The target is a HypC/HybG/HupF family hydrogenase formation chaperone from an unclassified Cellulomonas.

Target sequence: MCLGEVGRVVELRRGGWARVHTADRTVAVSLVTLDAPVEVGDWVVMHAGFALDRLSVAEAQDALALRAGLSPAATAAPRTPLEGSA

Starting antibody Fv, numbered sequentially along each chain: VH: QVQLQQPGTELVKPGASVKLSCKASGYTFTDYLMHWVKQRPGQGLEWIGHILPSLGLTNYNEKFKRMATLTVDKSSSTAYMQLSSLTSEDSAVYYCARGDELYYNIMAYWGQGTSVTVSS VL: EIQMTQTTSSLSASLGDRVTISCRASQDIDDNLNWYQQKPDGTVKLLIYYASNLESGVPSRFSGSGSGTDYSLTISNLEQEDIATYFCQQHDDFQWTFGGGTKLEIK

Predicted complex (target, then binder):
Amino acid sequence: MCLGEVGRVVELRRGGWARVHTADRTVAVSLVTLDAPVEVGDWVVMHAGFALDRLSVAEAQDALALRAGLSPAATAAPRTPLEGSA
Amino acid sequence: QVQLQQPGTELVKPGASVKLSCKASGYTFTDYLMHWVKQRPGQGLEWIGHILPSLGLTNYNEKFKRMATLTVDKSSSTAYMQLSSLTSEDSAVYYCARGDELYYNIMAYWGQGTSVTVSS
Amino acid sequence: EIQMTQTTSSLSASLGDRVTISCRASQDIDDNLNWYQQKPDGTVKLLIYYASNLESGVPSRFSGSGSGTDYSLTISNLEQEDIATYFCQQHDDFQWTFGGGTKLEIK
């Protein structure tokens, strides 16, 4: 199960999608998976351009804190290659 | 090495349907979007839609929504696009392209394309 | 939908030249722009993503620049292998669209 990326809705667009601001960029995200309307300022967890669920403010804060603890910012990439072969 | 294998050609009669395949290898098929793109001879590119194989979720370009259907077979790591009610305007090369892990909205790896010819 | 315009459909240049290919969007796309290369045999590859980021394995003579509605792909020191058609593509609006392409030929 992917952890998903957390972002905040900054603009609603026609056709069932939104612009969502993540830590370092704003991306287009499909809202087709959500069963209730979202508003600008709402938090979502998303994967591959789909909003999978909405988060309360408290849930978003917890999710961001968890991600900060699990994946500290790398100031230099380690030399260990990613597992992508065989 | 990411590879997307597509058949080279398909001949189809007007009004019929065709199901195009894109067999993926060299990565975890279910983790990445698969995009489909149309190119008519001597013309530009049109995005048709994409599918997230793990969940079967799709988005379509409205222009193609009534004629294209995207599916996957996870057990064979194969994406499919069915095109229905074909006309001569649907004669084109159809590419599959895989998204990126981080930047899902880019088409990082492309198949060689399938040339579809619609003629009587 | 967002219209992407590449006003130059065909461009000829000499080996070693610096070439700039332009792409204009009908509205601000906030750097949500990719560049693709299509070789004469139909092979397509990503060159630049998010306006200015060079894809891994792409020669450093390729660069992307621009913002807002106006974007450019620059090829410094043109080489024979750069014969191709170059497409921009926006991903700011969900209905993703491509420019019409710019065919680059060597004199």

All structures and outcomes here are computed, not measured, and real binding may differ.

## Trial 1: CDR-H1 and CDR-H3

Q: Is the interaction with the target likely to be reinforced by heavy-chain L33→W/L102→Y?

A: No, it is likely undermined badly. In the starting design, heavy-chain L33 rests on target A48, and L102 makes a backbone hydrogen bond to target R25. The variant has no reliable pose. The larger rings may crowd the interface, though either could be responsible. The starting sequence remains the working design.

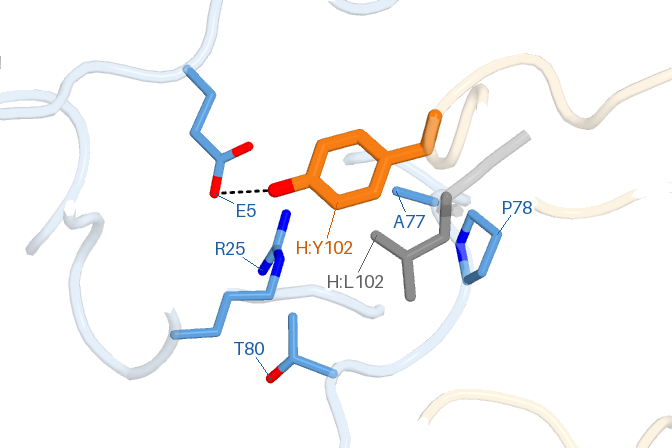
Heavy-chain L102→Y near target R25 and P78, with the old side chain gray, the new one orange and target residues blue. Each close-up shows one of several predicted models, with close polar atoms joined by dashes; the text counts only contacts that most of the models share.

## Trial 2: CDR-H2 and CDR-H3

Q: Does heavy-chain L52→I/L102→S weaken or strengthen predicted binding?

A: It weakens it sharply and is dropped. Heavy-chain L52 normally fits against target A48 and F50, but now the complex cannot be placed with confidence. Isoleucine branches closer to the backbone and may fit that patch poorly. Serine could in principle keep L102's backbone bond, but its side chain is much smaller.

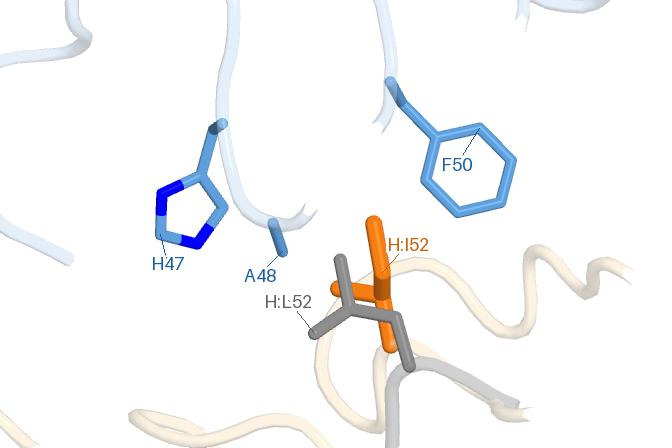
Heavy-chain L52→I beside target H47, A48 and F50.

## Trial 3: CDR-L3

Q: Does light-chain D92→E/F94→I reduce the binder's predicted hold on the target?

A: No, the hold is about the same. Light-chain D92 forms a salt bridge with target R19. The longer glutamate keeps it, reaches target R13 and adds a backbone hydrogen bond with R19. Isoleucine, like F94, lies against target W17. The extra contacts bring no net gain, and neither change is kept.

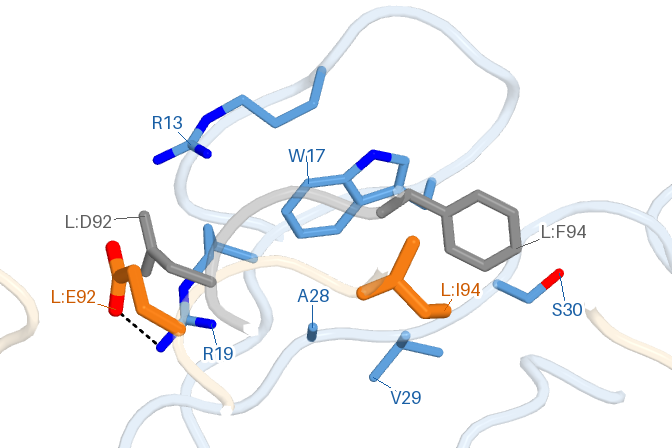
Light-chain D92→E/F94→I with target R13, W17 and R19.

## Trial 4: CDR-H2 and CDR-H3

Q: Is the interaction likely to be reinforced by heavy-chain N59→T/Y104→F?

A: No, it is likely left as is. Heavy-chain N59 hydrogen-bonds to target S30 and leans on target F50, while threonine only grazes them. F104 loses the tyrosine's hydrogen bond to the target A28 backbone but still covers target V27, A48 and G49. New packing, of heavy-chain H50 on target F50 and light-chain F94 on target S30, may compensate. The working design stays.

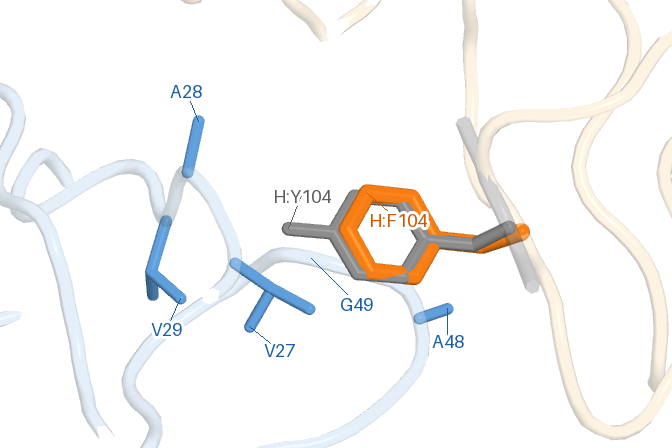
Heavy-chain Y104→F among target V27, A28, A48 and G49.

## Trial 5: CDR-L1 and CDR-L3

Q: Does light-chain N32→D/D92→E weaken or strengthen predicted binding?

A: It strengthens it, and this becomes the working design. Light-chain N32 only brushes target R19 and T26, whereas aspartate forms a salt bridge with R19. E92 again bridges target R13 and R19 and makes the backbone bond, now also packing against R19. The pose shifts, bringing heavy-chain Y103 onto P78 in the target's tail.

Acidic side chains complement these positively charged arginines. Since E92 brought no gain alongside I94, D32 plausibly matters, but it is not tested alone.

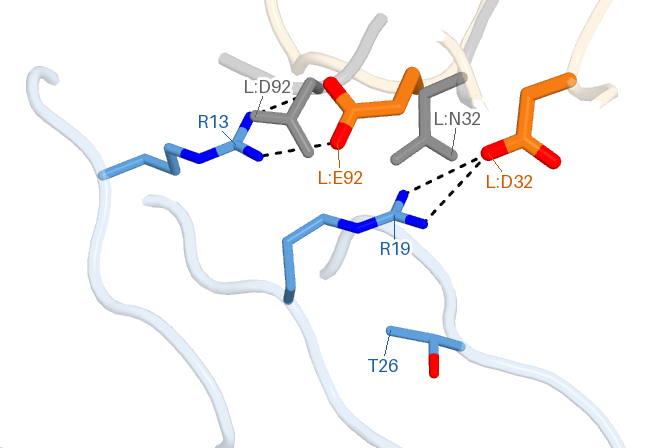
Light-chain N32→D/D92→E with target R13, R19 and T26.

## Trial 6: Both CDR3 loops

Q: Does heavy-chain Y104→F/light-chain F94→I loosen the predicted hold?

A: Yes, the hold is greatly reduced, no dependable pose emerges, and the pair is dropped. Each change appeared earlier in a neutral trial. In the working design, though, both residues touch target A28: Y104 bonds to its backbone, and F94 packs against it and target W17. Disturbing both together may be too much.

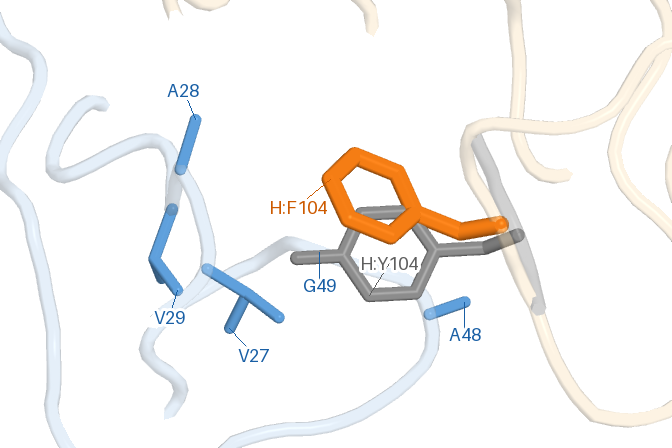
Heavy-chain Y104→F near target V27, A28 and A48, with the variant laid onto the earlier design's pose.

## Trial 7: CDR-L2

Q: Is the interaction likely to be reinforced by light-chain E55→I/S56→T?

A: No, it likely stays much the same. Light-chain E55 touches target P81, and S56 touches target T80 and P81. Neither replacement keeps a stable contact, and heavy-chain Y103 leaves target P78. These tail contacts seem to contribute little. The changes are not kept.

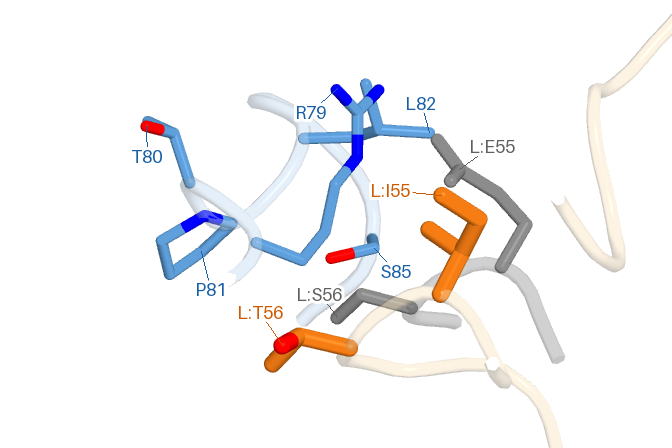
Light-chain E55→I/S56→T beside target T80 and P81.

## Trial 8: CDR-H2 and CDR-H3

Q: Does heavy-chain L52→V/Y104→L weaken or strengthen predicted binding?

A: It weakens it severely, leaving no trustworthy pose, and is discarded. Heavy-chain L52 and Y104 both press on target A48. Valine shortens one, and leucine removes the other's ring and hydroxyl. The small target residues A48 and G49 probably need close cover from the binder, and either change could spoil it.

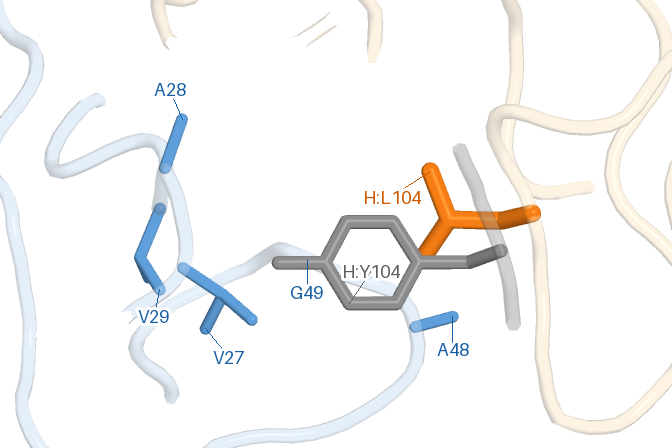
Heavy-chain Y104→L near target V27, A48 and G49, with the variant laid onto the earlier design's pose.

## Trial 9: CDR-H2 and CDR-L3

Q: Does heavy-chain N59→F/light-chain D93→Q reduce the predicted hold?

A: Yes, greatly, so the working design stands. Heavy-chain N59 sits against target W17 and F50 and bonds to target S30, while light-chain D93 forms a salt bridge with target R13. The variant finds no settled position. Phenylalanine may be too bulky where threonine was tolerated, and glutamine gives up D93's charge.

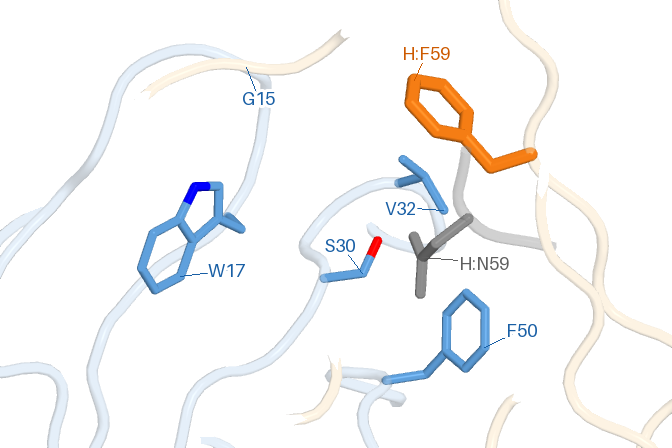
Heavy-chain N59→F among target W17, S30 and F50.

## Trial 10: CDR-H3

Q: Is the interaction likely to be reinforced by heavy-chain D100→Q/A108→Q?

A: No, it is likely unchanged, and the pair is not kept. Neither position has a lasting target contact before or after. The pose moves, and heavy-chain Y103 and Y104 lose their packing on target P78 and V27 respectively, at no evident cost.

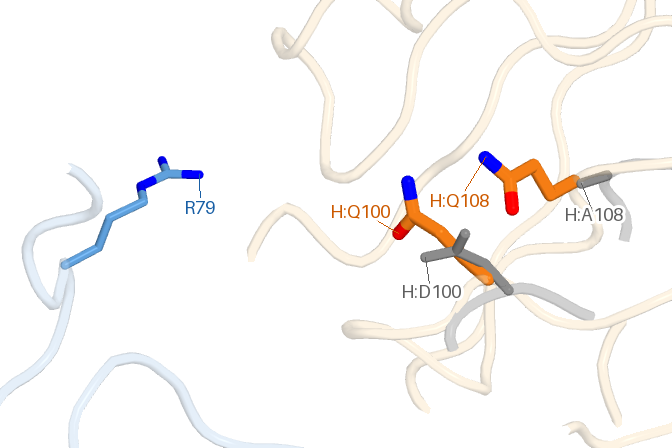
Heavy-chain D100→Q/A108→Q with target R79.

## Trial 11: CDR-H2 and CDR-L3

Q: Does heavy-chain L57→D/light-chain E92→I weaken or strengthen predicted binding?

A: It weakens it greatly, yields no convincing pose and is set aside. Heavy-chain L57 packs against target T33 and F50, where a charged aspartate would be costly to bury. At light-chain 92, isoleucine cannot replace glutamate's salt bridges to target R13 and R19. Either mismatch could explain the loss.

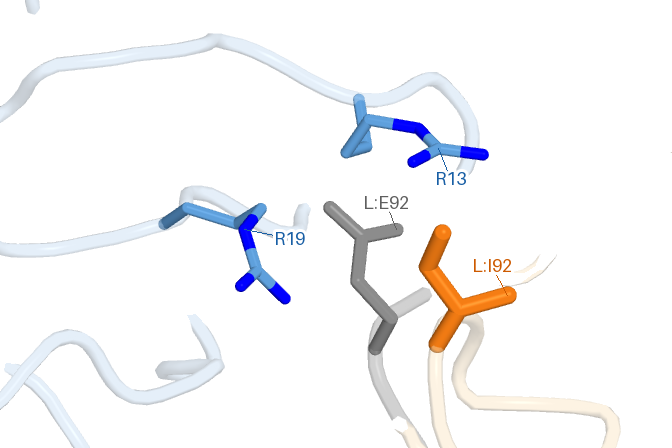
Light-chain E92→I beside target R13 and R19.

## Trial 12: CDR-H3 and CDR-L2

Q: Do heavy-chain Y103→H/Y104→F and light-chain N53→K loosen the predicted hold?

A: No, the hold is essentially unaffected. In a shifted pose, histidine gives up Y103's packing on target P78 and R79. F104 keeps target A48 and G49 but loses V27 and the A28 hydrogen bond. Light-chain N53 only skims target P78, while lysine puts a positive charge near target R25. The contacts do not explain why this costs so little. The working design stays.

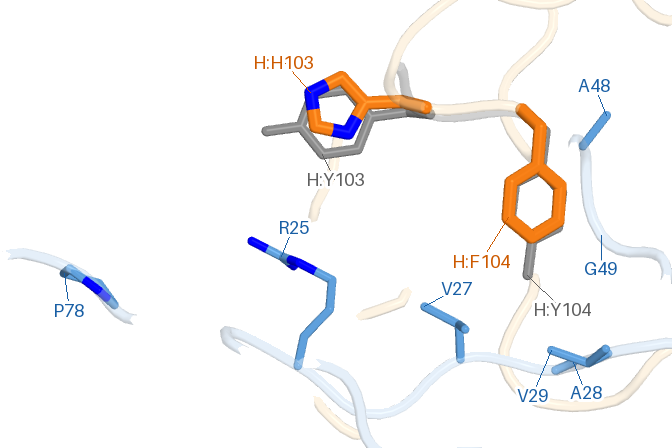
Heavy-chain Y103→H/Y104→F with target R25, A48, G49 and P78.

## Trial 13: CDR-H2 and CDR-L2

Q: Is the interaction likely to be reinforced by heavy-chain L55→F/light-chain Y50→L?

A: No, it is likely undermined substantially, and the pair is dropped. Heavy-chain L55 packs against target L52, whereas phenylalanine only grazes target H47. Light-chain Y50 lies against target R25, a contact that suits an aromatic ring and that leucine loses. The pose shifts too, separating light-chain D30 from target R19, heavy-chain Y103 from target P78, and Y104 from target V27.

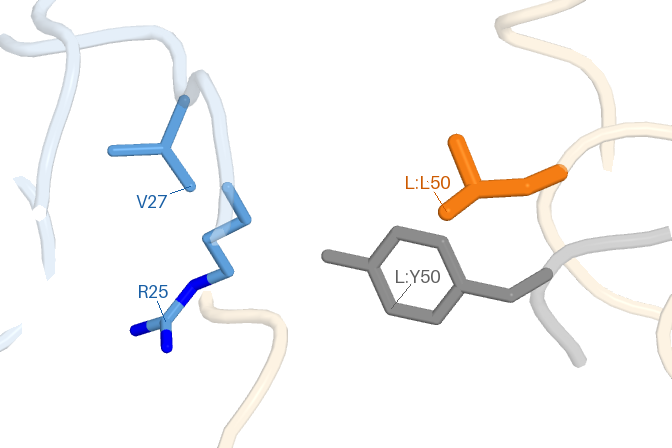
Light-chain Y50→L near target R25 and V27.

## Trial 14: CDR-H2 and both CDR3 loops

Q: Do heavy-chain L52→M/D100→A and light-chain F94→W weaken or strengthen predicted binding?

A: They weaken it sharply, give no reliable pose and are discarded. Heavy-chain D100 has no stable target contact, so the other changes are likelier causes. Flexible methionine may not reproduce leucine's fit on target A48 and F50, and tryptophan may overfill F94's space beside target W17 and A28.

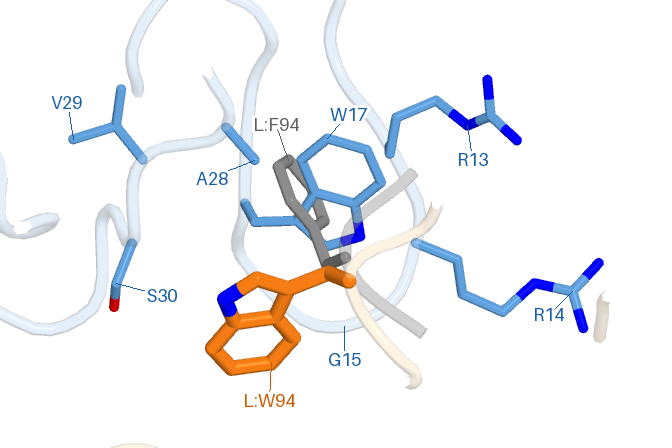
Light-chain F94→W near target W17, A28 and S30.

## Trial 15: CDR-H2 and the light-chain framework

Q: Does heavy-chain L52→V/light-chain Y49→L reduce the predicted hold?

A: Yes, drastically, so the working design stands. With no well-defined pose, neither heavy-chain L52's contact with target A48 and F50 nor light-chain Y49's with target P78 can be followed. Tail contacts have looked dispensable, which casts suspicion on valine, though Y49 could also support the neighbouring loops.

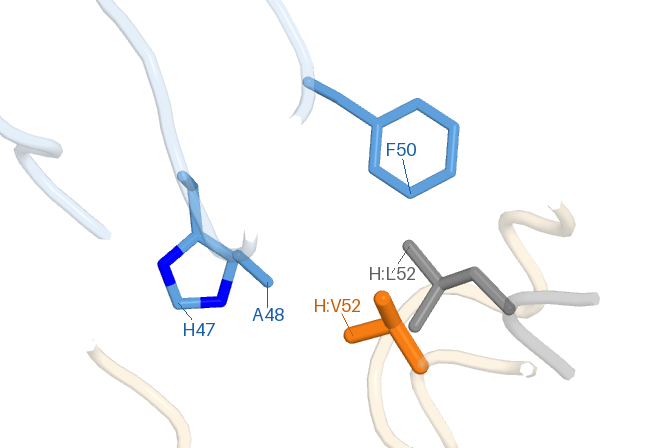
Heavy-chain L52→V beside target H47, A48 and F50.

## Trial 16: CDR-H3, CDR-L2 and CDR-L3

Q: Is the interaction likely to be reinforced by heavy-chain Y109→G and light-chain N53→K/F94→Q?

A: Yes, it is likely reinforced, and all three changes enter the working design. Glutamine preserves F94's packing on target W17 and A28 and adds a hydrogen bond to the A28 backbone, whose polar groups at a strand edge could suit an amide. Heavy-chain Y109 and light-chain N53 only brush the target's tail, and their replacements make no stable contact.

As the pose shifts, heavy-chain L52 gains target H47 and L102 regains its backbone bond to target R25. Heavy-chain N59 loses its bond to target S30, Y103 leaves target P78, and light-chain D93 loses its bridge to target R13. Q94 is an appealing explanation, but its effect is not isolated.

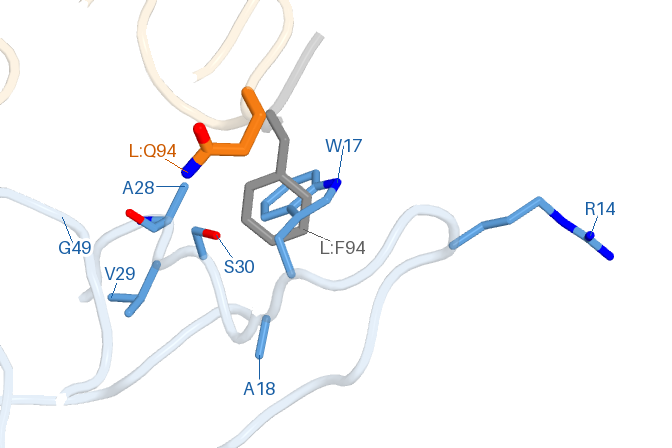
Light-chain F94→Q with target W17, A28 and S30.

## Trial 17: CDR-H3, CDR-L1 and CDR-L3

Q: Do heavy-chain Y104→F and light-chain D32→N/Q94→I weaken or strengthen predicted binding?

A: They weaken it greatly and are not kept. F104 retains the tyrosine's packing on target V27, A48 and G49. Asparagine at light-chain 32 trades the salt bridge with target R19 for glancing contact with R19 and T26. I94 keeps target W17 but loses both packing and hydrogen bonding with A28. The light-chain losses are the likelier cause, though F104 with I94 also fared poorly in trial 6.

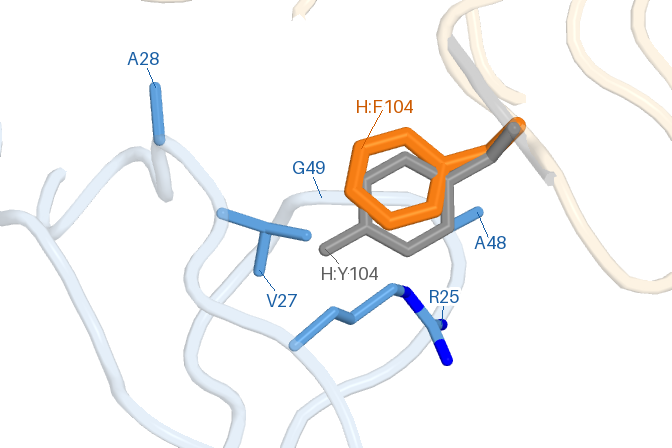
Heavy-chain Y104→F near target V27, A48 and G49, with the old binder laid onto the new pose.

## The resulting design

The best design comes from trial 16 and carries heavy-chain Y109→G and light-chain N32→D/N53→K/D92→E/F94→Q. It is predicted to bind far better than the start, with moderate confidence in the modelled interface.

Final sequence: VH: QVQLQQPGTELVKPGASVKLSCKASGYTFTDYLMHWVKQRPGQGLEWIGHILPSLGLTNYNEKFKRMATLTVDKSSSTAYMQLSSLTSEDSAVYYCARGDELYYNIMAGWGQGTSVTVSS VL: EIQMTQTTSSLSASLGDRVTISCRASQDIDDDLNWYQQKPDGTVKLLIYYASKLESGVPSRFSGSGSGTDYSLTISNLEQEDIATYFCQQHEDQQWTFGGGTKLEIK

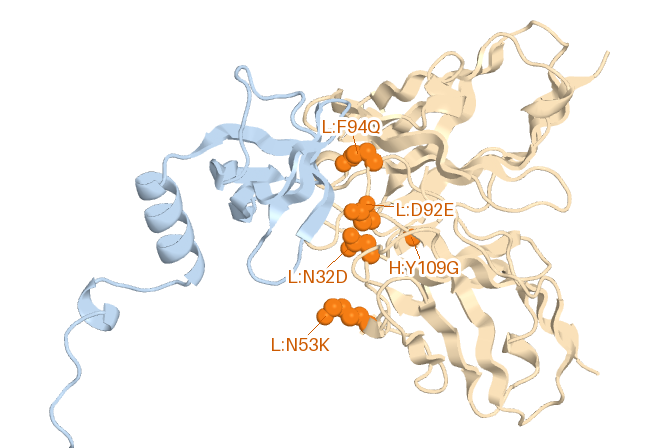
The whole final complex, with the target pale blue, the binder pale orange and side chains that differ from the start as orange spheres.

## What this target wants

The predictions favor acidic side chains facing the target's arginines: light-chain D30, D32 and E92 around R19, with E92 also reaching R13. At light-chain 94 they favor glutamine, which packs against target W17 and bonds to the A28 backbone.

Around target A48, G49 and F50, they favor close nonpolar packing from heavy-chain L33, L52 and L57, with an aromatic ring at heavy-chain 104. Target R25 is met by the rings of light-chain Y50 and heavy-chain Y103 and by the backbone of heavy-chain L102. Contacts with the target's tail appear optional.

Because changes came in groups, the cautions are tentative. The predictions disfavor replacing heavy-chain L52 or L102, adding bulky rings at heavy-chain 33, 55 or 59, putting charge against target F50, removing the acids facing target R19, and combining heavy-chain F104 with light-chain I94.